Substitutions in a minibinder against a bacterial DUF3574 protein

The target was a bacterial DUF3574 domain-containing protein.

Target sequence: MSLDRFALITVLAAMLTACAPMHGTGCASGEQALVHDSLFFGTGKPRGGVVTPAEWAEFLKGTVTPRFPQGLTVSPASGQWRGADGAIVQEASQVLQLIHPDDTASESAVQELVAAYKAQFQQEAVLRVKAMACVSF

Starting binder sequence: EPQRVELDVNDKLKVVGEEIEPGRYNVDLFEYDDEGNPKRAKYVAKNVPEEELEEVMEKAAEEYKKEQ

Folding the sequences together gives this model.
């Protein structure tokens, strides 16, 4: 293999270490490759009742914000899925959007807040959609 | 800036205090799998004043060990 191809790859890697992460995403100049996490929190409790607006606000303040103080977006939503008996179940939900680095600390923080929500509100699952995104500010 | 206080009980178990406002903490216990992922949490306490934090975290760790 010619030195020109190897040298070109080396030059690009050096330039990317100055300006951008390793190019697996194809982000343009002025963009950052970051993780976009979308988390879907059901609010129905198994034994009856719901996660109230006050309980949700307290979870955000006490569990989510300390882990992601840079910013987060939350929106109310309505979820629907097929239950174990085949019936369609509908419930109010909350969607949390996070943008964070692709690193172990951020991943652990997402998994911690999910585990804490499940434990506090007796939820069996939280739908998580994780993707790499090109982000600009 | 929120502070985080950790008590590592062993390689798989950590008690975590997260500051929710100055001098006040929420405390959780996390169990981690072999890959370092927090697979299970136990809710311990809310709104713990800073002066009680160490005692609350240490008690949570001891109680969890006795329950195992």
């Amino acid at each position: 293999m010619s030195l020109d191809r190897f040298a070109l790859i080396t030059v690009l890697a050096a330039m990317l270490t100055a300006c951008a992460p390793m190019h697996g995403t194809g982000c343009a100049s002025g963009e950052q490759a970051l993780v976009h996490d979308s988390l879907f929190f059901g609010t129905g409790k198994p034994r009856g009742g719901v996660v109230t607006p006050a309980e949700w606000a307290e979870f955000l303040k006490g569990t989510v914000t300390p882990r992601f103080p840079q910013g987060l977006t939350v929106s109310p939503a309505s979820g629907q899925w097929r239950g174990a008996d085949g019936a369609i179940v509908q419930e109010a939900s909350q969607v949390l959007q996070l943008i964070h680095p692709d690193d172990t600390a951020s991943e652990s923080a997402v998994q911690e807040l999910v585990a804490a929500y499940k434990a506090q509100f007796q939820q069996e699952a939280v739908l998580r959609v994780k993707a790499m995104a090109c982000v600009s500010f | 800036e929120p502070q985080r206080v950790e008590l590592d009980v062993n390689d798989k178990l950590k008690v975590v205090g997260e500051e929710i406002e100055p001098g006040r903490y929420n405390v959780d216990l996390f169990e981690y799998d072999d890959e370092g992922n927090p697979k299970r949490a136990k809710y311990v306490a809310k709104n713990v004043p800073e002066e009680e934090l160490e005692e609350v975290m240490e008690k949570a760790a001891e109680e969890y060990k006795k329950e195992q």

Every structure and every effect on binding described here came from computation, not from experiment.

Trial 1 made P38V in a binder loop, where the proline rested against target Q111 and E112. Against the starting design, P38V likely won on binding by a wide margin. Valine kept both contacts and added a backbone hydrogen bond to Q111. Proline lacks an amide hydrogen and restricts the backbone, so replacing it plausibly freed the loop to make this bond. The variant became the parent, the best design so far and the basis for the next trial.

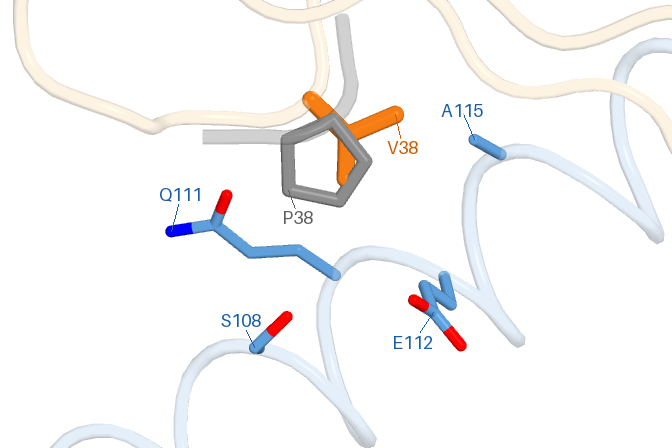
P38V with the old side chain in gray, the new one in orange, and target S108, Q111, E112 and A115 in blue. These views use one predicted model apiece and draw its polar contacts as dashes; the discussion ignores those that don't recur across predictions.

Trial 2 tested F30Y+V38L. Binder F30, on the third strand, lay against target E112, which binder V38 also touched. This variant was predicted to bind much less tightly than the parent and was dropped. It could not be placed reliably on the target, so crowding by two larger side chains was only a possible explanation.

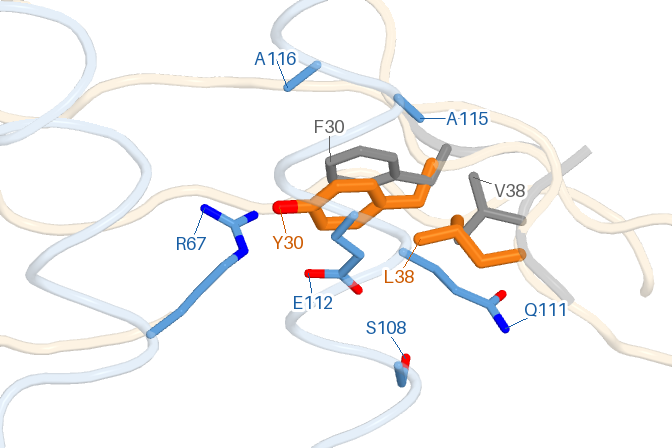
F30Y+V38L overlaid on the parent's pose, with target R67, Q111, E112 and A115.

Trial 3 tested E18L+R40H. Binder E18, on the second strand, leaned on target P66 and R67, while binder R40 had no lasting contact. With both substitutions present, the binder's hold was expected to tighten, and the pair was carried forward. L18 touched the same two residues, and H40 stayed out of contact. Leucine may have suited the proline ring and the hydrocarbon stretch of the arginine better than glutamate did, although its effect was not separated from that of R40H.

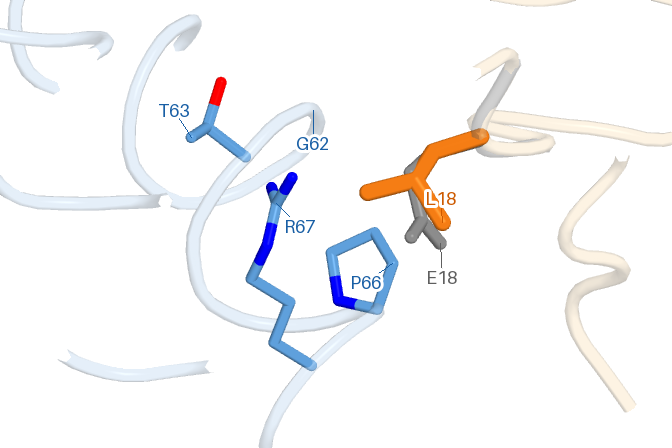
E18L beside target G62, T63, P66 and R67.

Trial 4 made D28L+F30L on the binder's third strand. D28 grazed target A116, and F30 lay against target E112 and A116. The variant probably bound far worse, so the parent stayed. No dependable model of the complex emerged. Losing a negative charge near target R67 could have hurt, as could reshaping binder position 30.

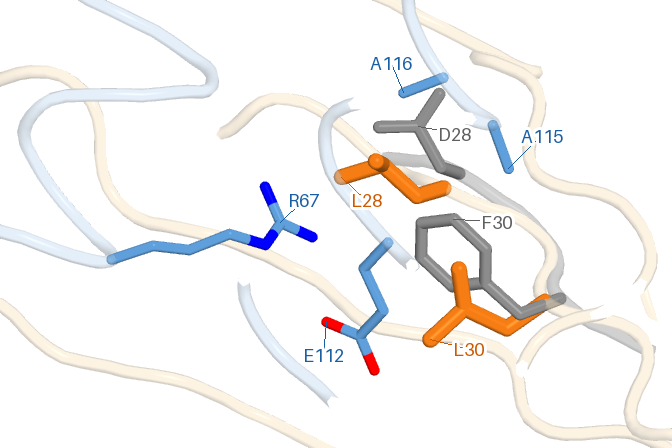
D28L+F30L overlaid on the parent's pose, with target R67, E112, A115 and A116.

Trial 5 tested F30N+V38L. Binder F30 contacted target E112 and A116, and binder V38 contacted target Q111, E112 and A115. Against the parent, the pair likely lost heavily on binding, and it was discarded. N30 hydrogen-bonded to E112, and binder D28 gained a salt bridge with target R67. L38 kept valine's neighbors but not its backbone bond, and binder Y32 and N37 lost their hydrogen bonds to E112 and Q111, respectively. The new polar contacts apparently could not make up for the disturbance around the loop.

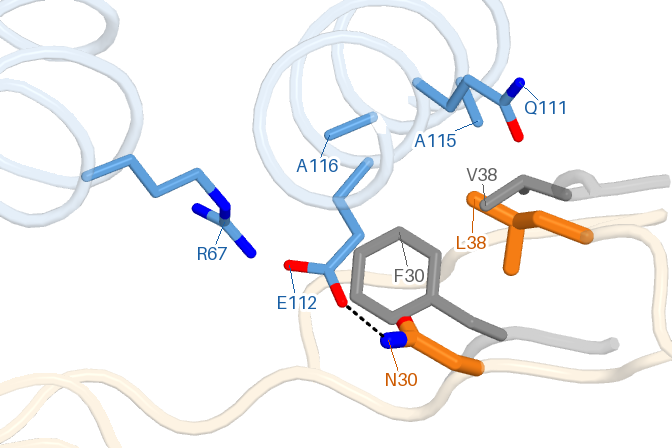
F30N+V38L beside target R67, Q111, E112, A115 and A116.

Trial 6 tested D8E+E19R. Binder D8, on the first strand, had no persistent contact, and binder E19, on the second, only brushed target P66. The variant was predicted to bind more tightly than the parent and replaced it. E8 and R19 were just as peripheral, and binder P2 lost its contact with P66, so the contacts did not explain the gain.

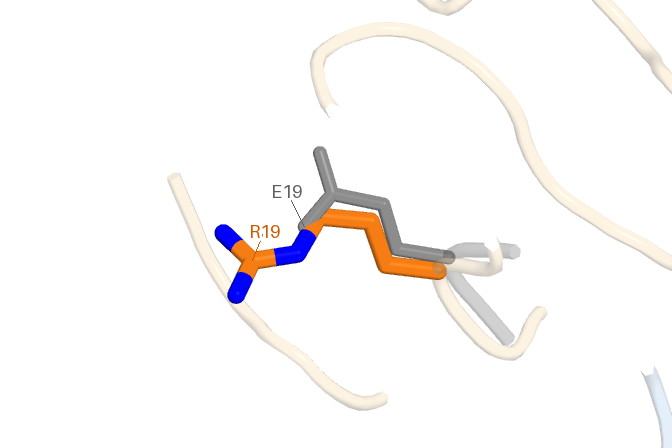
E19R, with no target residue near enough to be drawn.

Trial 7 tested R4I+Y43L. Binder R4, on the first strand, formed a salt bridge with target E112 while sitting near the like charge of target R67. Binder Y43, on the fourth strand, touched target Q120. With these substitutions, the modelled hold loosened sharply, and neither was kept. I4 met target P66, L43 still reached Q120, and binder K14 now paired with E112. The arginine's salt bridge may have been worth more than its repulsion cost, though Y43L could have shared the blame.

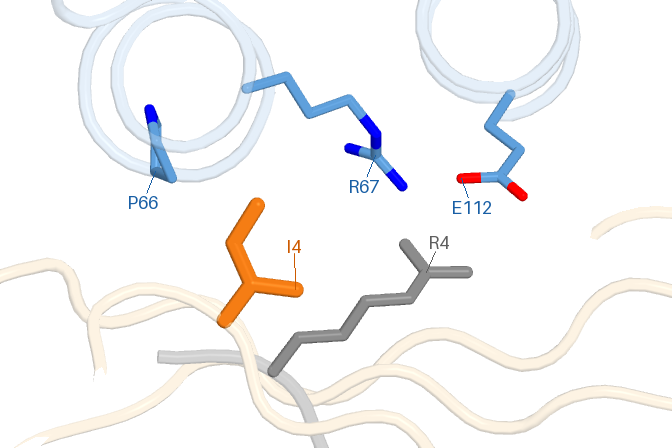
R4I beside target P66, R67 and E112.

Trial 8 made R4A+Y43S, putting small residues in place of the same partners of target E112 and Q120. The variant probably bound much worse and was set aside. Neither A4 nor S43 kept a stable contact, and binder F30 slipped off target A116. Binder K14 again paired with E112, which suggested that this alternative bridge could not offset what had been removed.

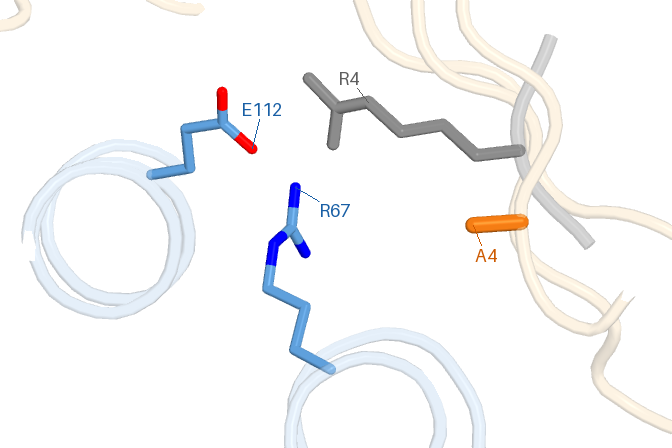
R4A beside target R67 and E112.

Trial 9 tested Q3L+L18I. Binder Q3, in a loop, skimmed target P66, and binder L18 rested on target P66 and R67. Against the parent, Q3L+L18I likely lost on binding and was not retained. L3 made no consistent contact, I18 kept both partners, and binder F30 lost touch with target A116. Isoleucine branches closer to the backbone than leucine and may have fitted this patch less well, but removing the glutamine could also have mattered.

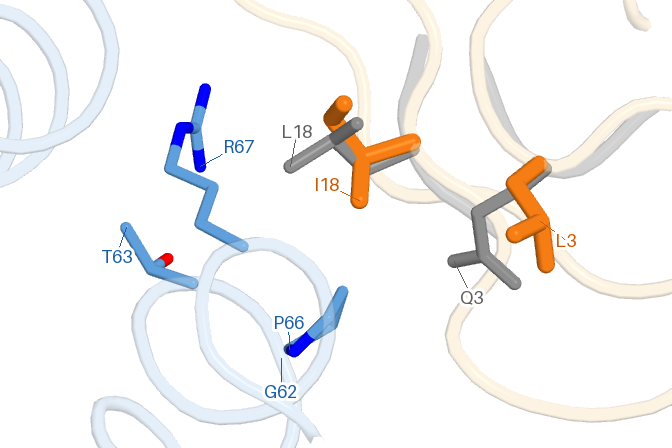
Q3L+L18I beside target G62, T63, P66 and R67.

Trial 10 made A41L alone, on the binder's fourth strand, where the alanine sat against target A115. This variant was predicted to bind far less tightly than the parent, which stayed in place. L41 contacted target A116 instead. Binder Q3, N26 and Y43 gained hydrogen bonds to the target backbone, but binder F30 left A116 and binder V38 lost its backbone bond to target Q111. Leucine was probably too large for this close approach to the helix and shifted the binder.

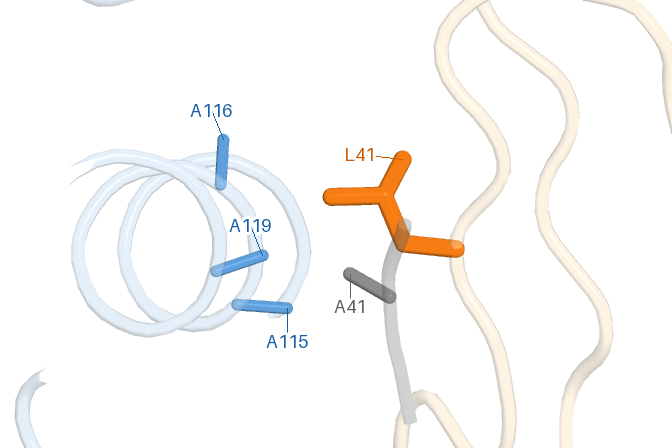
A41L beside target A115, A116 and A119.

Trial 11 tested F30V+Y43I, replacing the binder ring that touched target E112 and A116 and the one that touched target Q120. With both substitutions present, the hold was expected to tighten, and the variant became the parent. V30 kept the E112 contact, while I43 only grazed target G62 and T63. Binder Q3 hydrogen-bonded to the backbone of target P66 and met P69, and binder N26 bonded to the backbone of G62. Some contacts lapsed, including the bond from binder Y32 to E112. Together, the smaller, strand-favoring residues may have let the sheet settle differently while preserving the backbone bond of binder V38.

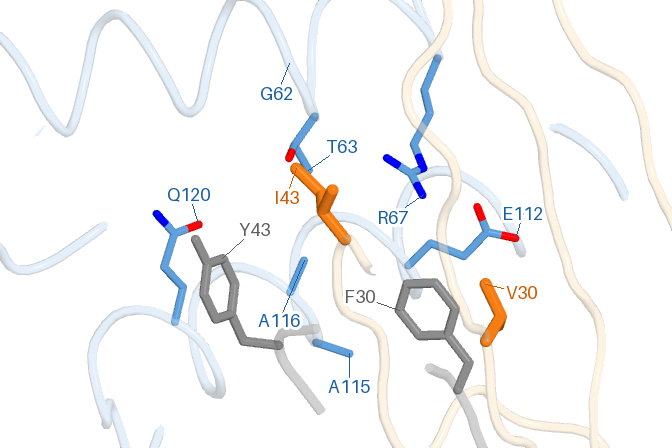
F30V+Y43I beside target G62, T63, E112, A116 and Q120.

Trial 12 tested I20R+A41E. Binder I20 lightly touched target K61, G62 and P66, and binder A41 now nestled against target E112 and A116. The variant probably bound far worse and was dropped. Its position on the target was uncertain. Glutamate would have brought bulk and negative charge close to E112, consistent with a need for a small residue at binder position 41, but I20R may have contributed.

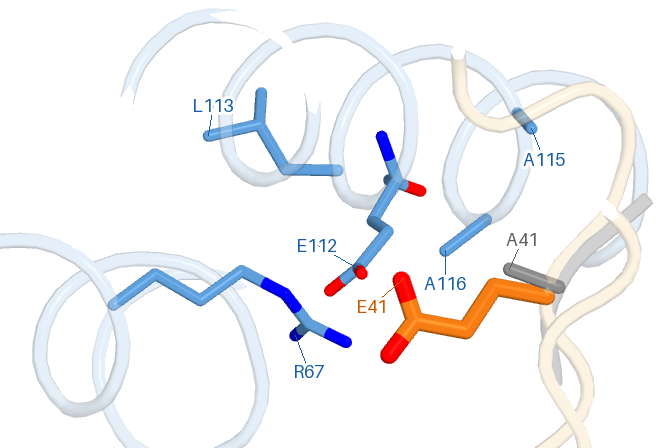
A41E overlaid on the parent's pose, with target R67, E112, L113, A115 and A116.

Trial 13 tested V30Y+V38F. Both binder valines touched target E112, and V38 also contacted and hydrogen-bonded to target Q111. Against the parent, the pair likely lost by a wide margin, so the valines stayed. Y30 kept the E112 contact and bonded to target R67, but F38 moved to target A115, and both loop bonds to Q111, from binder positions 37 and 38, disappeared. The two rings seemed to have pushed the loop out of place.

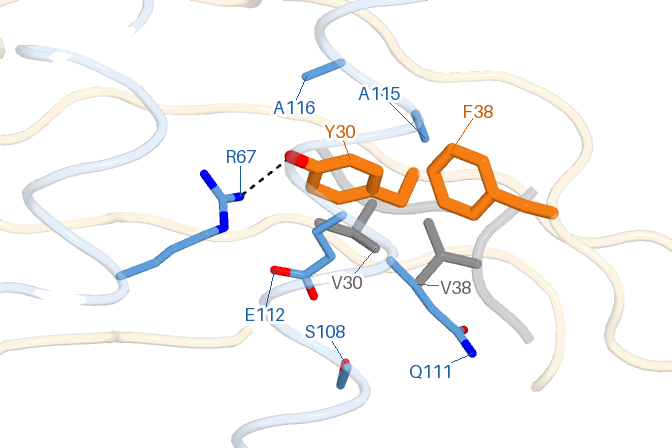
V30Y+V38F beside target R67, Q111, E112 and A115.

Trial 14 made R19E+V38P, restoring two starting residues. Binder R19 brushed target P66, and binder V38 engaged target Q111 and E112. The variant was predicted to bind much less tightly than the parent and was discarded. P38 kept both neighbors but lacked the backbone bond, and binder Q3 and N37 lost their hydrogen bonds too. This mirrored trial 1 and pointed to the proline, though a cost from R19E could not be excluded.

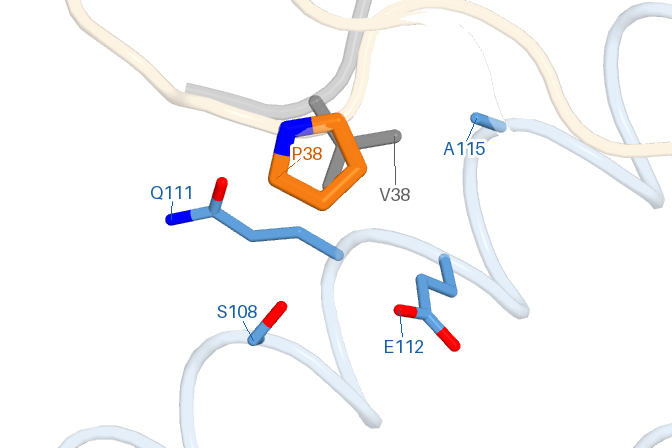
V38P beside target S108, Q111, E112 and A115.

Trial 15 tested Y32N+V38M. Binder Y32 by now scarcely reached target E112, while binder V38 lay against both E112 and target Q111. With this pair present, the computed hold loosened greatly, and the parent was retained. N32 had no regular contact. M38 touched the same residues as valine, but the bonds from binder positions 37 and 38 to Q111 were gone. Packing alone again appeared insufficient in this loop.

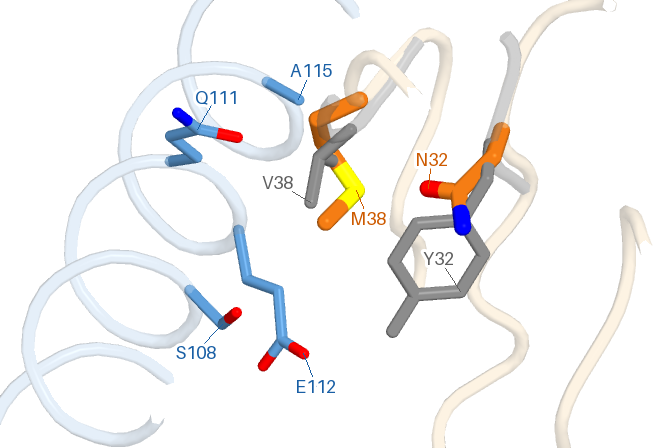
Y32N+V38M beside target S108, Q111, E112 and A115.

Trial 16 tested L18T+N26V. Binder L18 covered target P66 and R67, and binder N26, on the third strand, hydrogen-bonded to the backbone of target G62. The variant probably bound much worse and was not kept. No trustworthy arrangement of the complex was obtained. Threonine offers less nonpolar surface than leucine, and a valine side chain cannot form hydrogen bonds, so either substitution could have been responsible.

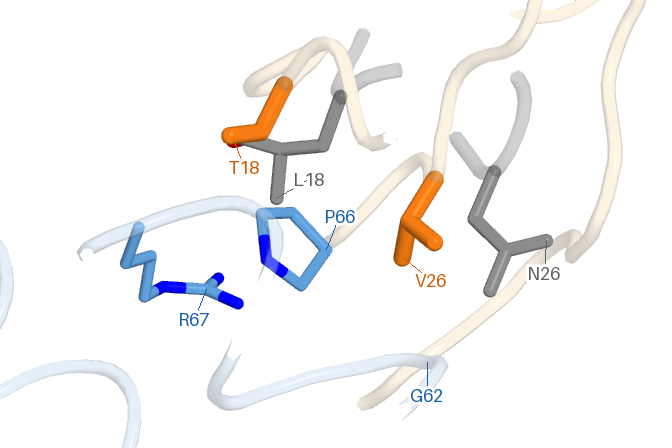
L18T+N26V overlaid on the parent's pose, with target G62, P66 and R67.

The best design of the series was the variant from trial 11, carrying D8E+E18L+E19R+F30V+P38V+R40H+Y43I. It was predicted to bind far better than the starting design, and its interface was modelled with confidence.

Final binder sequence: EPQRVELEVNDKLKVVGLRIEPGRYNVDLVEYDDEGNVKHAKIVAKNVPEEELEEVMEKAAEEYKKEQ

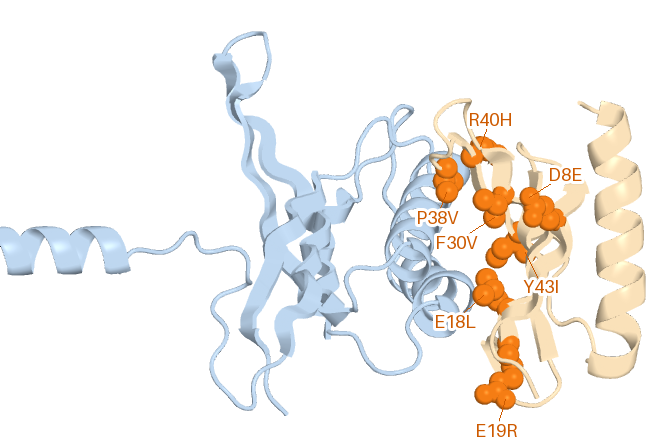
The final complex, with the target in pale blue, the binder in pale orange and the side chains that differ from the start as orange spheres.

Along the target helix spanning Q111 to A116, the predictions favored a close fit with compact side chains. The clearest preferences, each tested by a single substitution, were valine at binder position 38, with its backbone bond to Q111, and alanine at position 41, against E112 and A116. Binder N37 also bonded to Q111, R4 supplied a positive partner for E112, and V30, favored together with I43, lay against that same glutamate.

Across target E58 to P69, the predictions favored nonpolar packing surrounded by polar contacts, although this evidence came from paired substitutions and the final model. Binder L18 covered target P66 and R67, binder Q3 and N26 bonded to the target backbone, and binder D28 and K46 formed salt bridges with target R67 and E58, respectively.

The predictions argued against proline at binder position 38 and bulk at position 41. They also disfavored every pair that enlarged binder V38 or replaced R4, L18, N26 or D28. New contacts elsewhere never rescued a variant that had lost the backbone hydrogen bond to target Q111.